The starting design is a nanobody directed at a bacterial YdhG-like domain-containing protein.

Target sequence: MTIFDYIEKTASASVQKLLLAAHCYLQETLPPFSTYGIKWKIPFYKVHRNICYLNRHPKYITLGFPQGYQLSPLPNILLGEDENLKRVRYLEIHSLRDLYCDLTYEVLQQAIILDELAGTNREGKSSVLTTRLVSKHKSGAMRNKHL

Starting nanobody: QVQLVESGGGLVQAGGSLRLSCAASGRTSSIRSMGWFRQAQGKEREFVATIYKLGGTTYYTNSVKGRFTISRDDATNTVYLQMNSLKPEDTAIYYCAAKVRRTLGYITGATYYDYWGQGTQVTVSS

Every structure and effect on binding described here is a computed estimate, not a measurement. Residues are numbered sequentially along each chain, without an antibody scheme, and all mutations are in the binder.

The binder's CDR3 loop lies along the target helix bearing Tyr105, Gln109, Ile112, Ile113 and Glu116. From CDR1, Arg32 forms salt bridges with target Asp102 and Glu106, while CDR2's Leu54 rests against target Leu74 and Glu106. Framework residues meet the target from Ser126 to Leu129. This design is the initial running best.

Is the p.Thr57Gly + p.Tyr106Leu + p.Thr108Ser mutant predicted to be a stronger binder? No, a far weaker one. In the running best, binder Thr57 touches target Arg132, Tyr106 hydrogen-bonds to target His48 and Asp115, and Thr108 to target Glu116. All three side chains shrink, but the mutant cannot be placed reliably, and no single mutation can be blamed.

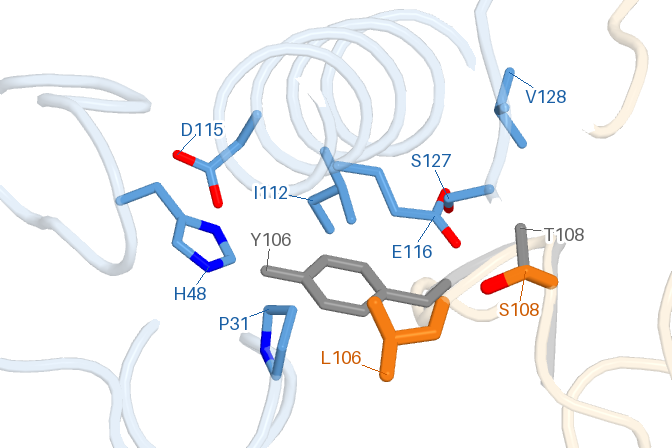
Mutations p.Tyr106Leu + p.Thr108Ser are overlaid on the earlier pose, with old side chains gray, new ones orange, and target residues including His48 and Glu116 blue. Throughout, dashed lines are the polar contacts of just the one model drawn; the text goes by what most predictions agree on, which may be fewer bonds.

Does p.Tyr106Asn + p.Ile107Leu + p.Tyr112Ile compromise predicted binding relative to the running best? Yes, severely. Binder Tyr106 normally lies against target Pro31 and Ile112, Ile107 against target Ile113, and Tyr112 against target Gln109. Losing both rings while reshaping the isoleucine may spoil this fit, though no dependable pose emerges to confirm it.

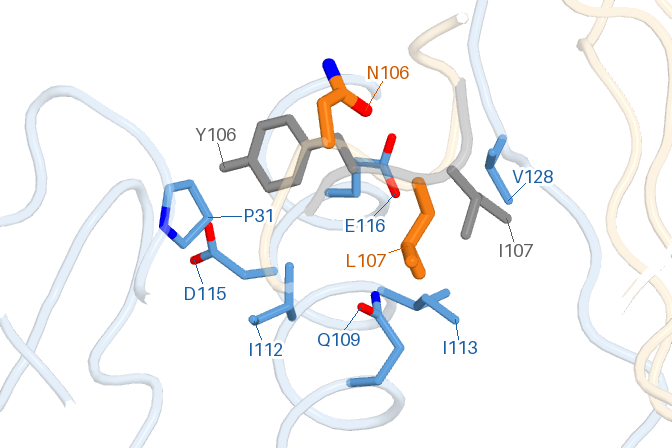
Mutations p.Tyr106Asn + p.Ile107Leu are overlaid on the earlier pose near target Pro31 and Ile113.

Would p.Arg102Val + p.Thr103Met + p.Thr108Lys tighten or loosen the modelled grip? Loosen it greatly. Valine cannot reproduce the salt bridge from binder Arg102 to target Asp102, and lysine lacks the hydroxyl that binder Thr108 offers target Glu116. Binder Thr103 uses its backbone to hold target Tyr105. The new pose is uncertain, and the effects cannot be separated.

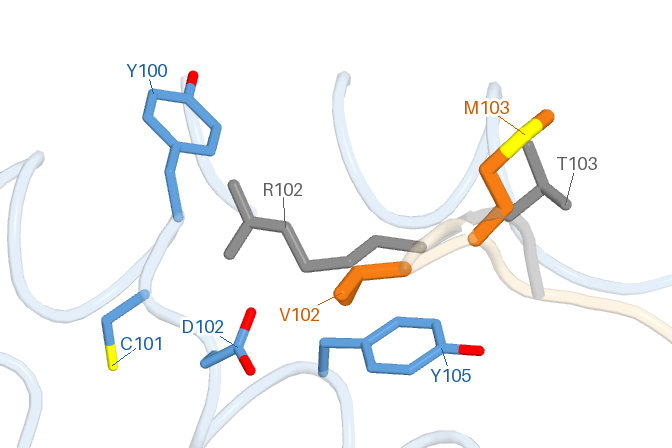
Mutations p.Arg102Val + p.Thr103Met are overlaid on the earlier pose near target Asp102 and Tyr105.

How would p.Leu54Ile change the binder's engagement with the target? It is predicted to stay about the same. Isoleucine meets target Leu74 and Glu106 just as leucine does, so either branching pattern seems acceptable. The running best keeps leucine.

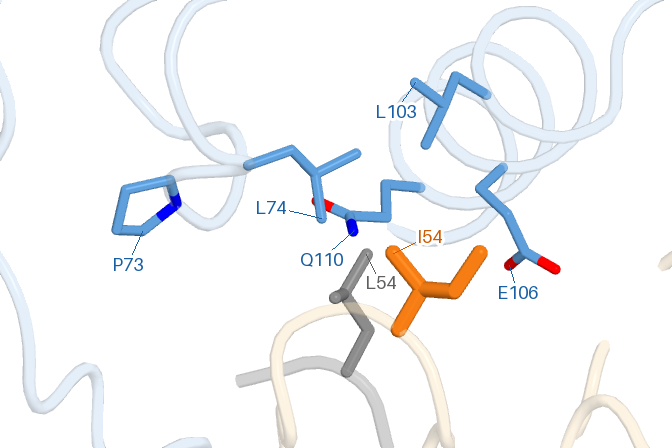
Mutation p.Leu54Ile is shown with target Leu74 and Glu106.

Is the p.Thr58Trp mutant expected to bind more strongly? No, about as well. Threonine only grazes target Thr130 through Arg132, whereas tryptophan settles against Thr130 and Arg132, and binder Tyr106 gains contact with target Phe33. The extra contact brings no evident benefit, and the mutation is dropped.

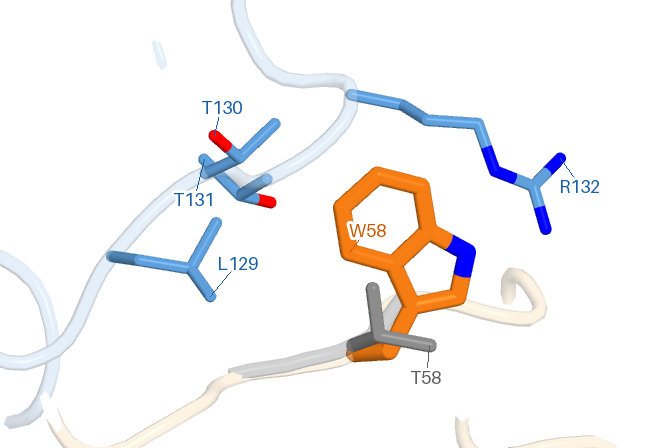
Mutation p.Thr58Trp is shown with target Thr130 and Arg132.

Does p.Tyr106Val compromise computed binding? Yes, it does. Tyrosine presses its ring against target Pro31, His48, Ile112 and Glu116, and hydrogen-bonds to His48 and Asp115. Valine, short and without a hydroxyl, finds no lasting contact, and the pose shifts. Losing these interactions without replacement probably explains the cost.

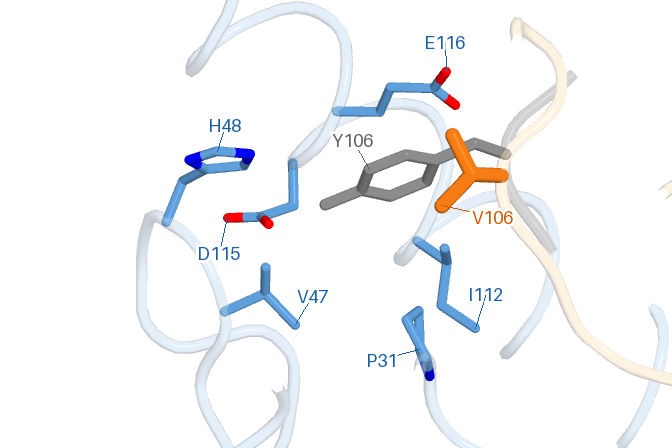
Mutation p.Tyr106Val is shown with target Pro31, His48 and Asp115.

Would p.Leu54Tyr + p.Arg101Ile + p.Gly105Trp tighten or loosen the predicted grip? Loosen it sharply. Binder Leu54 sits against target Leu74, Arg101 skims target Tyr105, and Gly105's backbone bonds to target Gln109. The large new rings might crowd the interface, but without a credible pose that remains a guess.

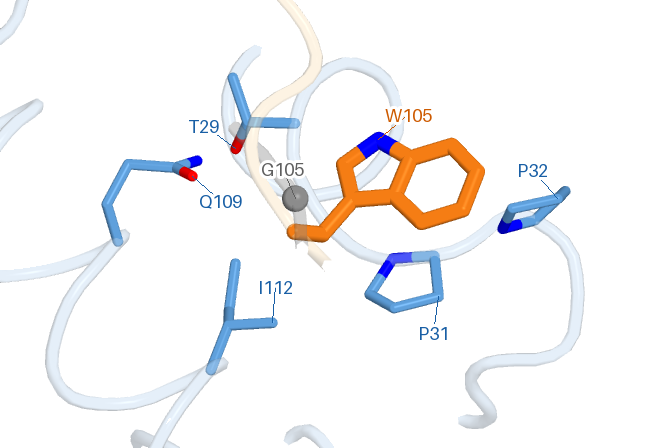
Mutation p.Gly105Trp is shown with target Pro31, Gln109 and Ile112.

How would p.Arg102Lys change modelled engagement? It leaves it essentially unchanged. Lysine preserves the salt bridge to target Asp102, the hydrogen bond to the target's Tyr100 backbone and the contact with its Tyr105. A long, positive side chain appears sufficient. Arginine stays in the running best.

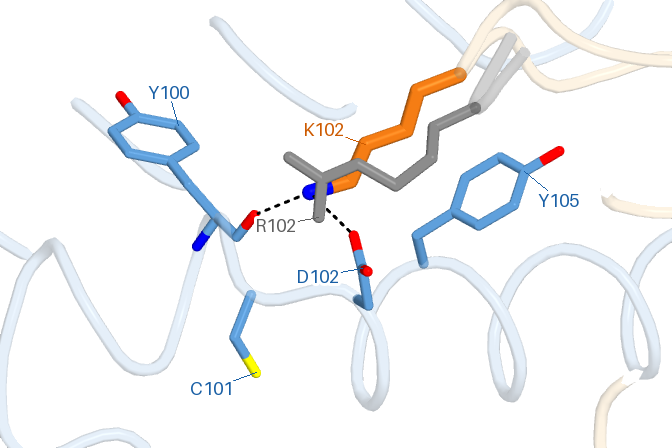
Mutation p.Arg102Lys is shown with target Tyr100, Asp102 and Tyr105.

Is the p.Tyr112Ser mutant a stronger binder? No, it is predicted to be weaker. Tyrosine leans on target Gln109, while serine makes no consistent contact, and binder Tyr106 also parts from target Pro31. Bulk here may help support the CDR3 loop.

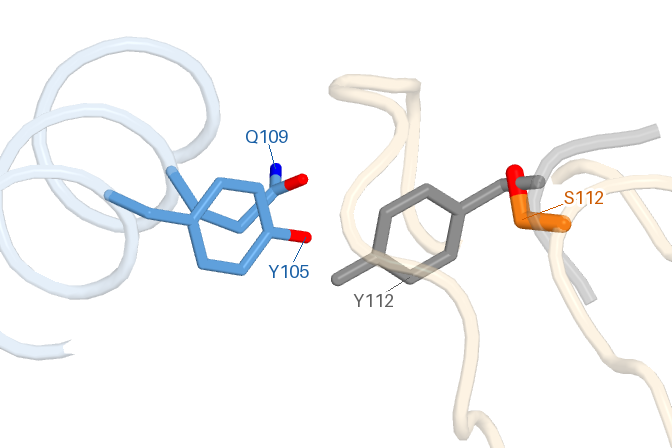
Mutation p.Tyr112Ser is shown with target Tyr105 and Gln109.

Does p.Tyr106Ser compromise expected binding? Yes, badly. Serine hydrogen-bonds to target Glu116 but gives up the ring's packing and the bonds to target His48 and Asp115. As the pose shifts, binder Tyr52 and Leu54 reach target Gln110, while binder Leu104 leaves target Leu108. The gains apparently fall well short of the losses.

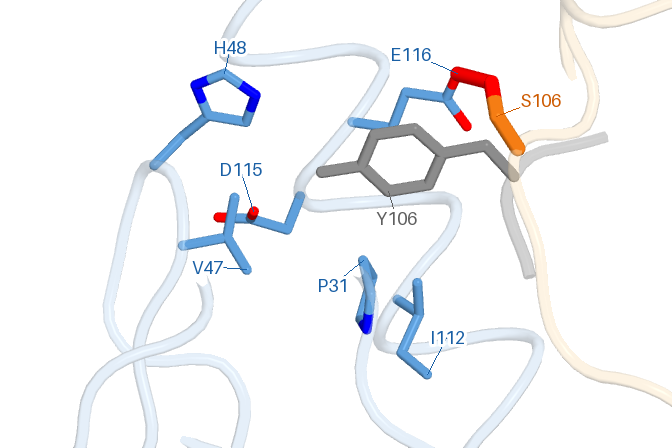
Mutation p.Tyr106Ser is shown with target His48, Asp115 and Glu116.

Would p.Thr108Trp tighten or loosen the computed grip? Loosen it a great deal. Threonine bonds to target Glu116 through both backbone and side chain. Tryptophan touches target Ile113, Glu116 and Leu129 but makes neither bond, and in the shifted pose binder Ile107 also loses its backbone bond to that glutamate. Nonpolar bulk seems a poor substitute for this polar anchor.

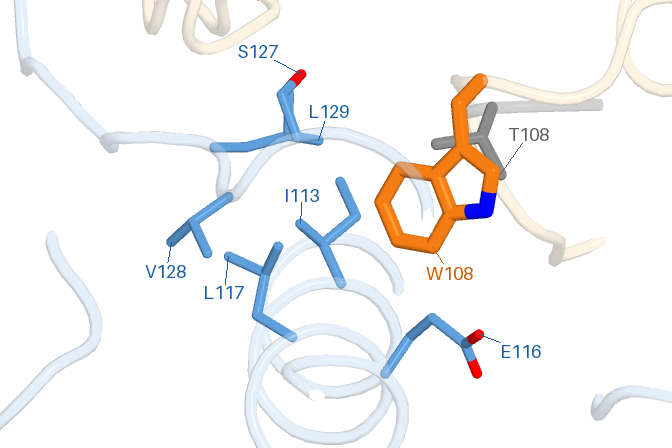
Mutation p.Thr108Trp is shown with target Ile113, Glu116 and Leu129.

How would p.Gly55Tyr + p.Thr58Trp + p.Gly105Met change engagement? It is predicted to weaken it. Binder Tyr55 reaches target Leu74, Leu103 and Glu106 where glycine has no steady partner, Met105 adds contact with target Pro31, and Trp58 holds nothing consistently. The pose shifts, breaking the salt bridge between binder Arg32 and target Glu106. These mixed changes do not identify a cause.

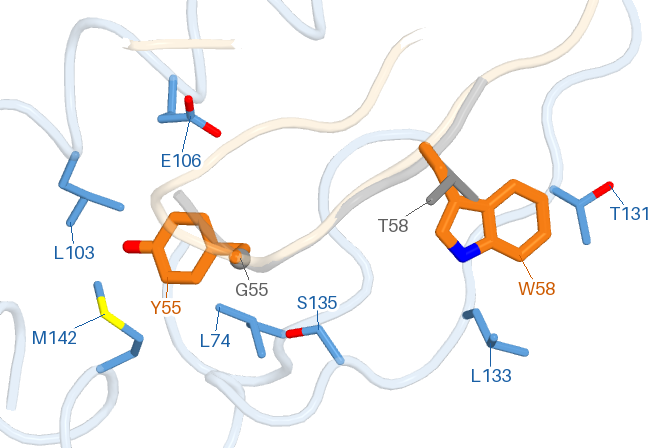
Mutations p.Gly55Tyr + p.Thr58Trp appear with target Leu74, Glu106 and Thr131, the old binder overlaid on the new pose.

Is the p.Tyr106Lys mutant predicted to bind more strongly? No, about as well. The binder adopts a different pose, with lysine against target Ser72 instead of the tyrosine's site around target His48. The tie therefore says little about whether lysine suits the original site, and tyrosine is retained.

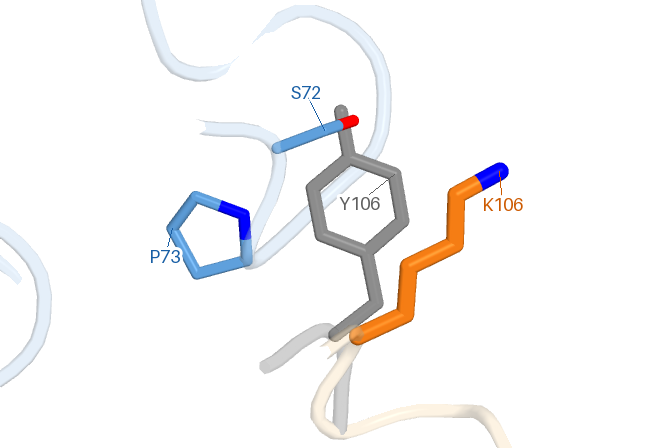
Mutation p.Tyr106Lys appears with target Ser72 and Pro73, the old binder overlaid on the new pose.

Does p.Tyr112Leu compromise modelled binding? No, it roughly matches the running best. Leucine only brushes the tyrosine's partner, target Gln109, but a shift lets binder Leu54 and Thr57 hydrogen-bond to target Gln110, and binder Lys99 to target Tyr105. These bonds, or leucine's greater bulk, may explain why it fares better than serine. It is not carried forward.

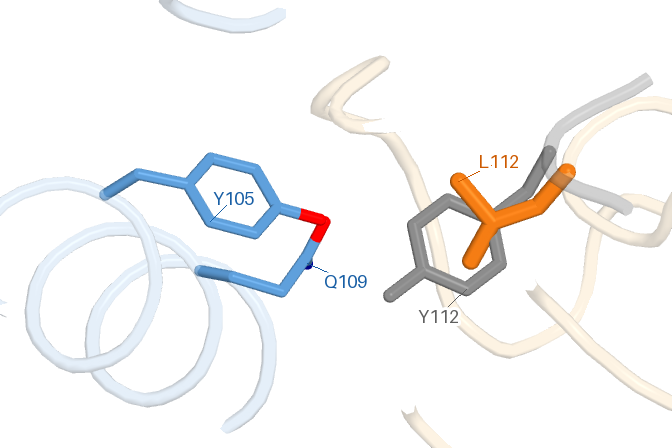
Mutation p.Tyr112Leu is shown with target Tyr105 and Gln109.

Would p.Tyr52Phe + p.Gly55Ser + p.Tyr106Leu tighten or loosen the predicted grip? Tighten it, making this mutant the running best. Where binder Tyr52 hardly reaches the helix, phenylalanine nestles against target Glu106, Gln109, Gln110 and Ile113. Binder Ser55 adds hydrogen bonds to target Glu106 and Gln110, and binder Leu106 keeps contact with target Pro31 and Glu116 without the tyrosine's hydrogen bonds.

The pose shifts, bringing binder Phe47 onto target Ile113 and Leu117 and parting binder Arg32 from target Glu106. A closer CDR2 fit plausibly outweighs the losses, but none of the three mutations is tested alone.

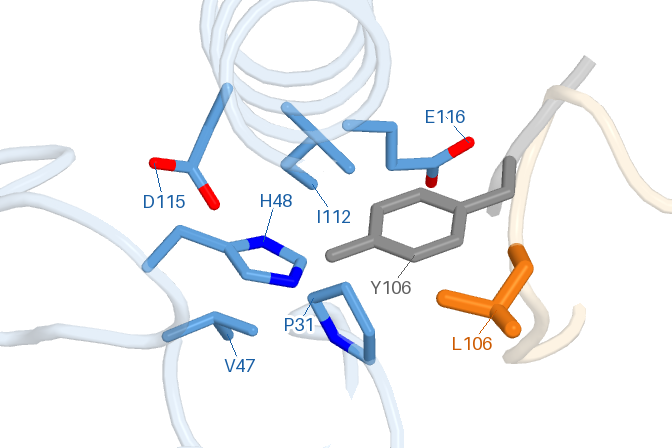
Mutation p.Tyr106Leu is shown with target Pro31, His48 and Glu116.

How would p.Leu104Ala change engagement? It is predicted to strengthen it, and the mutation is kept. In the running best, leucine lies against target Glu28 and Thr29, whereas alanine touches only Thr29. The contacts do not explain the gain, though a smaller side chain may let the shifted loop settle more comfortably.

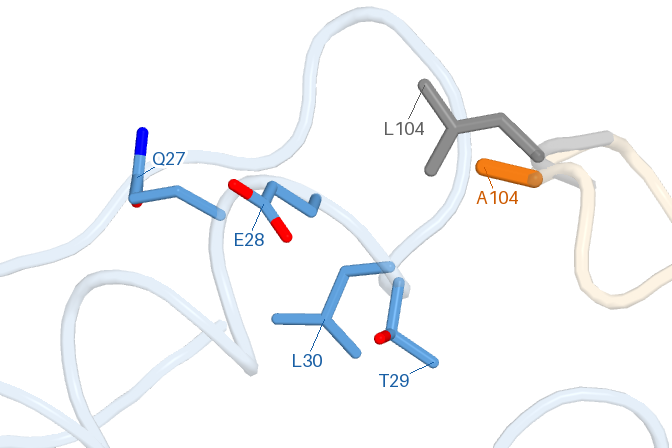
Mutation p.Leu104Ala is shown with target Glu28 and Thr29.

Which design is best overall? The one carrying p.Tyr52Phe + p.Gly55Ser + p.Leu104Ala + p.Tyr106Leu, which has a confidently modelled interface and is predicted to bind far better than the start.

Final sequence: QVQLVESGGGLVQAGGSLRLSCAASGRTSSIRSMGWFRQAQGKEREFVATIFKLSGTTYYTNSVKGRFTISRDDATNTVYLQMNSLKPEDTAIYYCAAKVRRTAGLITGATYYDYWGQGTQVTVSS

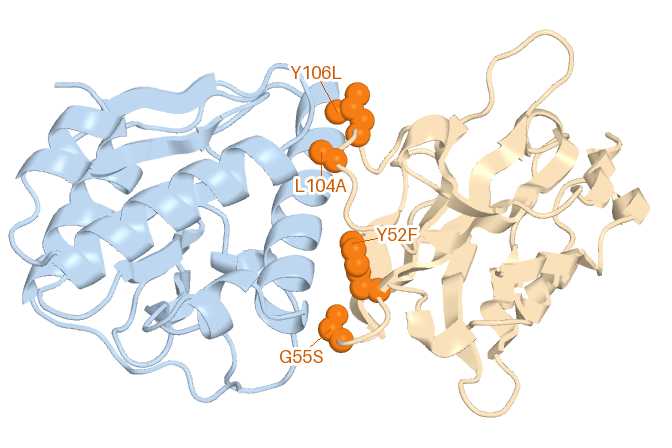
The whole final complex shows the target in pale blue, the binder in pale orange and the mutated side chains as orange spheres.

What does this target want from a binder? The predictions favor a close fit along its helix from Asp102 to Leu117, anchored near both ends. Target Asp102 takes positive charge from binder Arg32 and Arg102, with lysine also serving at binder position 102. Target Glu116 takes hydrogen bonds from the binder's Thr108 hydroxyl and the backbone of its Ile107 and Thr108. Binder Phe47, Phe52, Tyr59 and Ile107 supply aromatic or aliphatic cover around target Ile113, while a small hydroxyl side chain at binder position 55 suits target Glu106 and Gln110.

In the binder's final pose, the predictions favor alanine over leucine at 104 and accommodate leucine at 106. Judging from the starting design, they discourage valine or serine at 106, serine at 112, tryptophan at 108, and changing several CDR3 contact residues together. Added bulk can create contacts without improving predicted binding.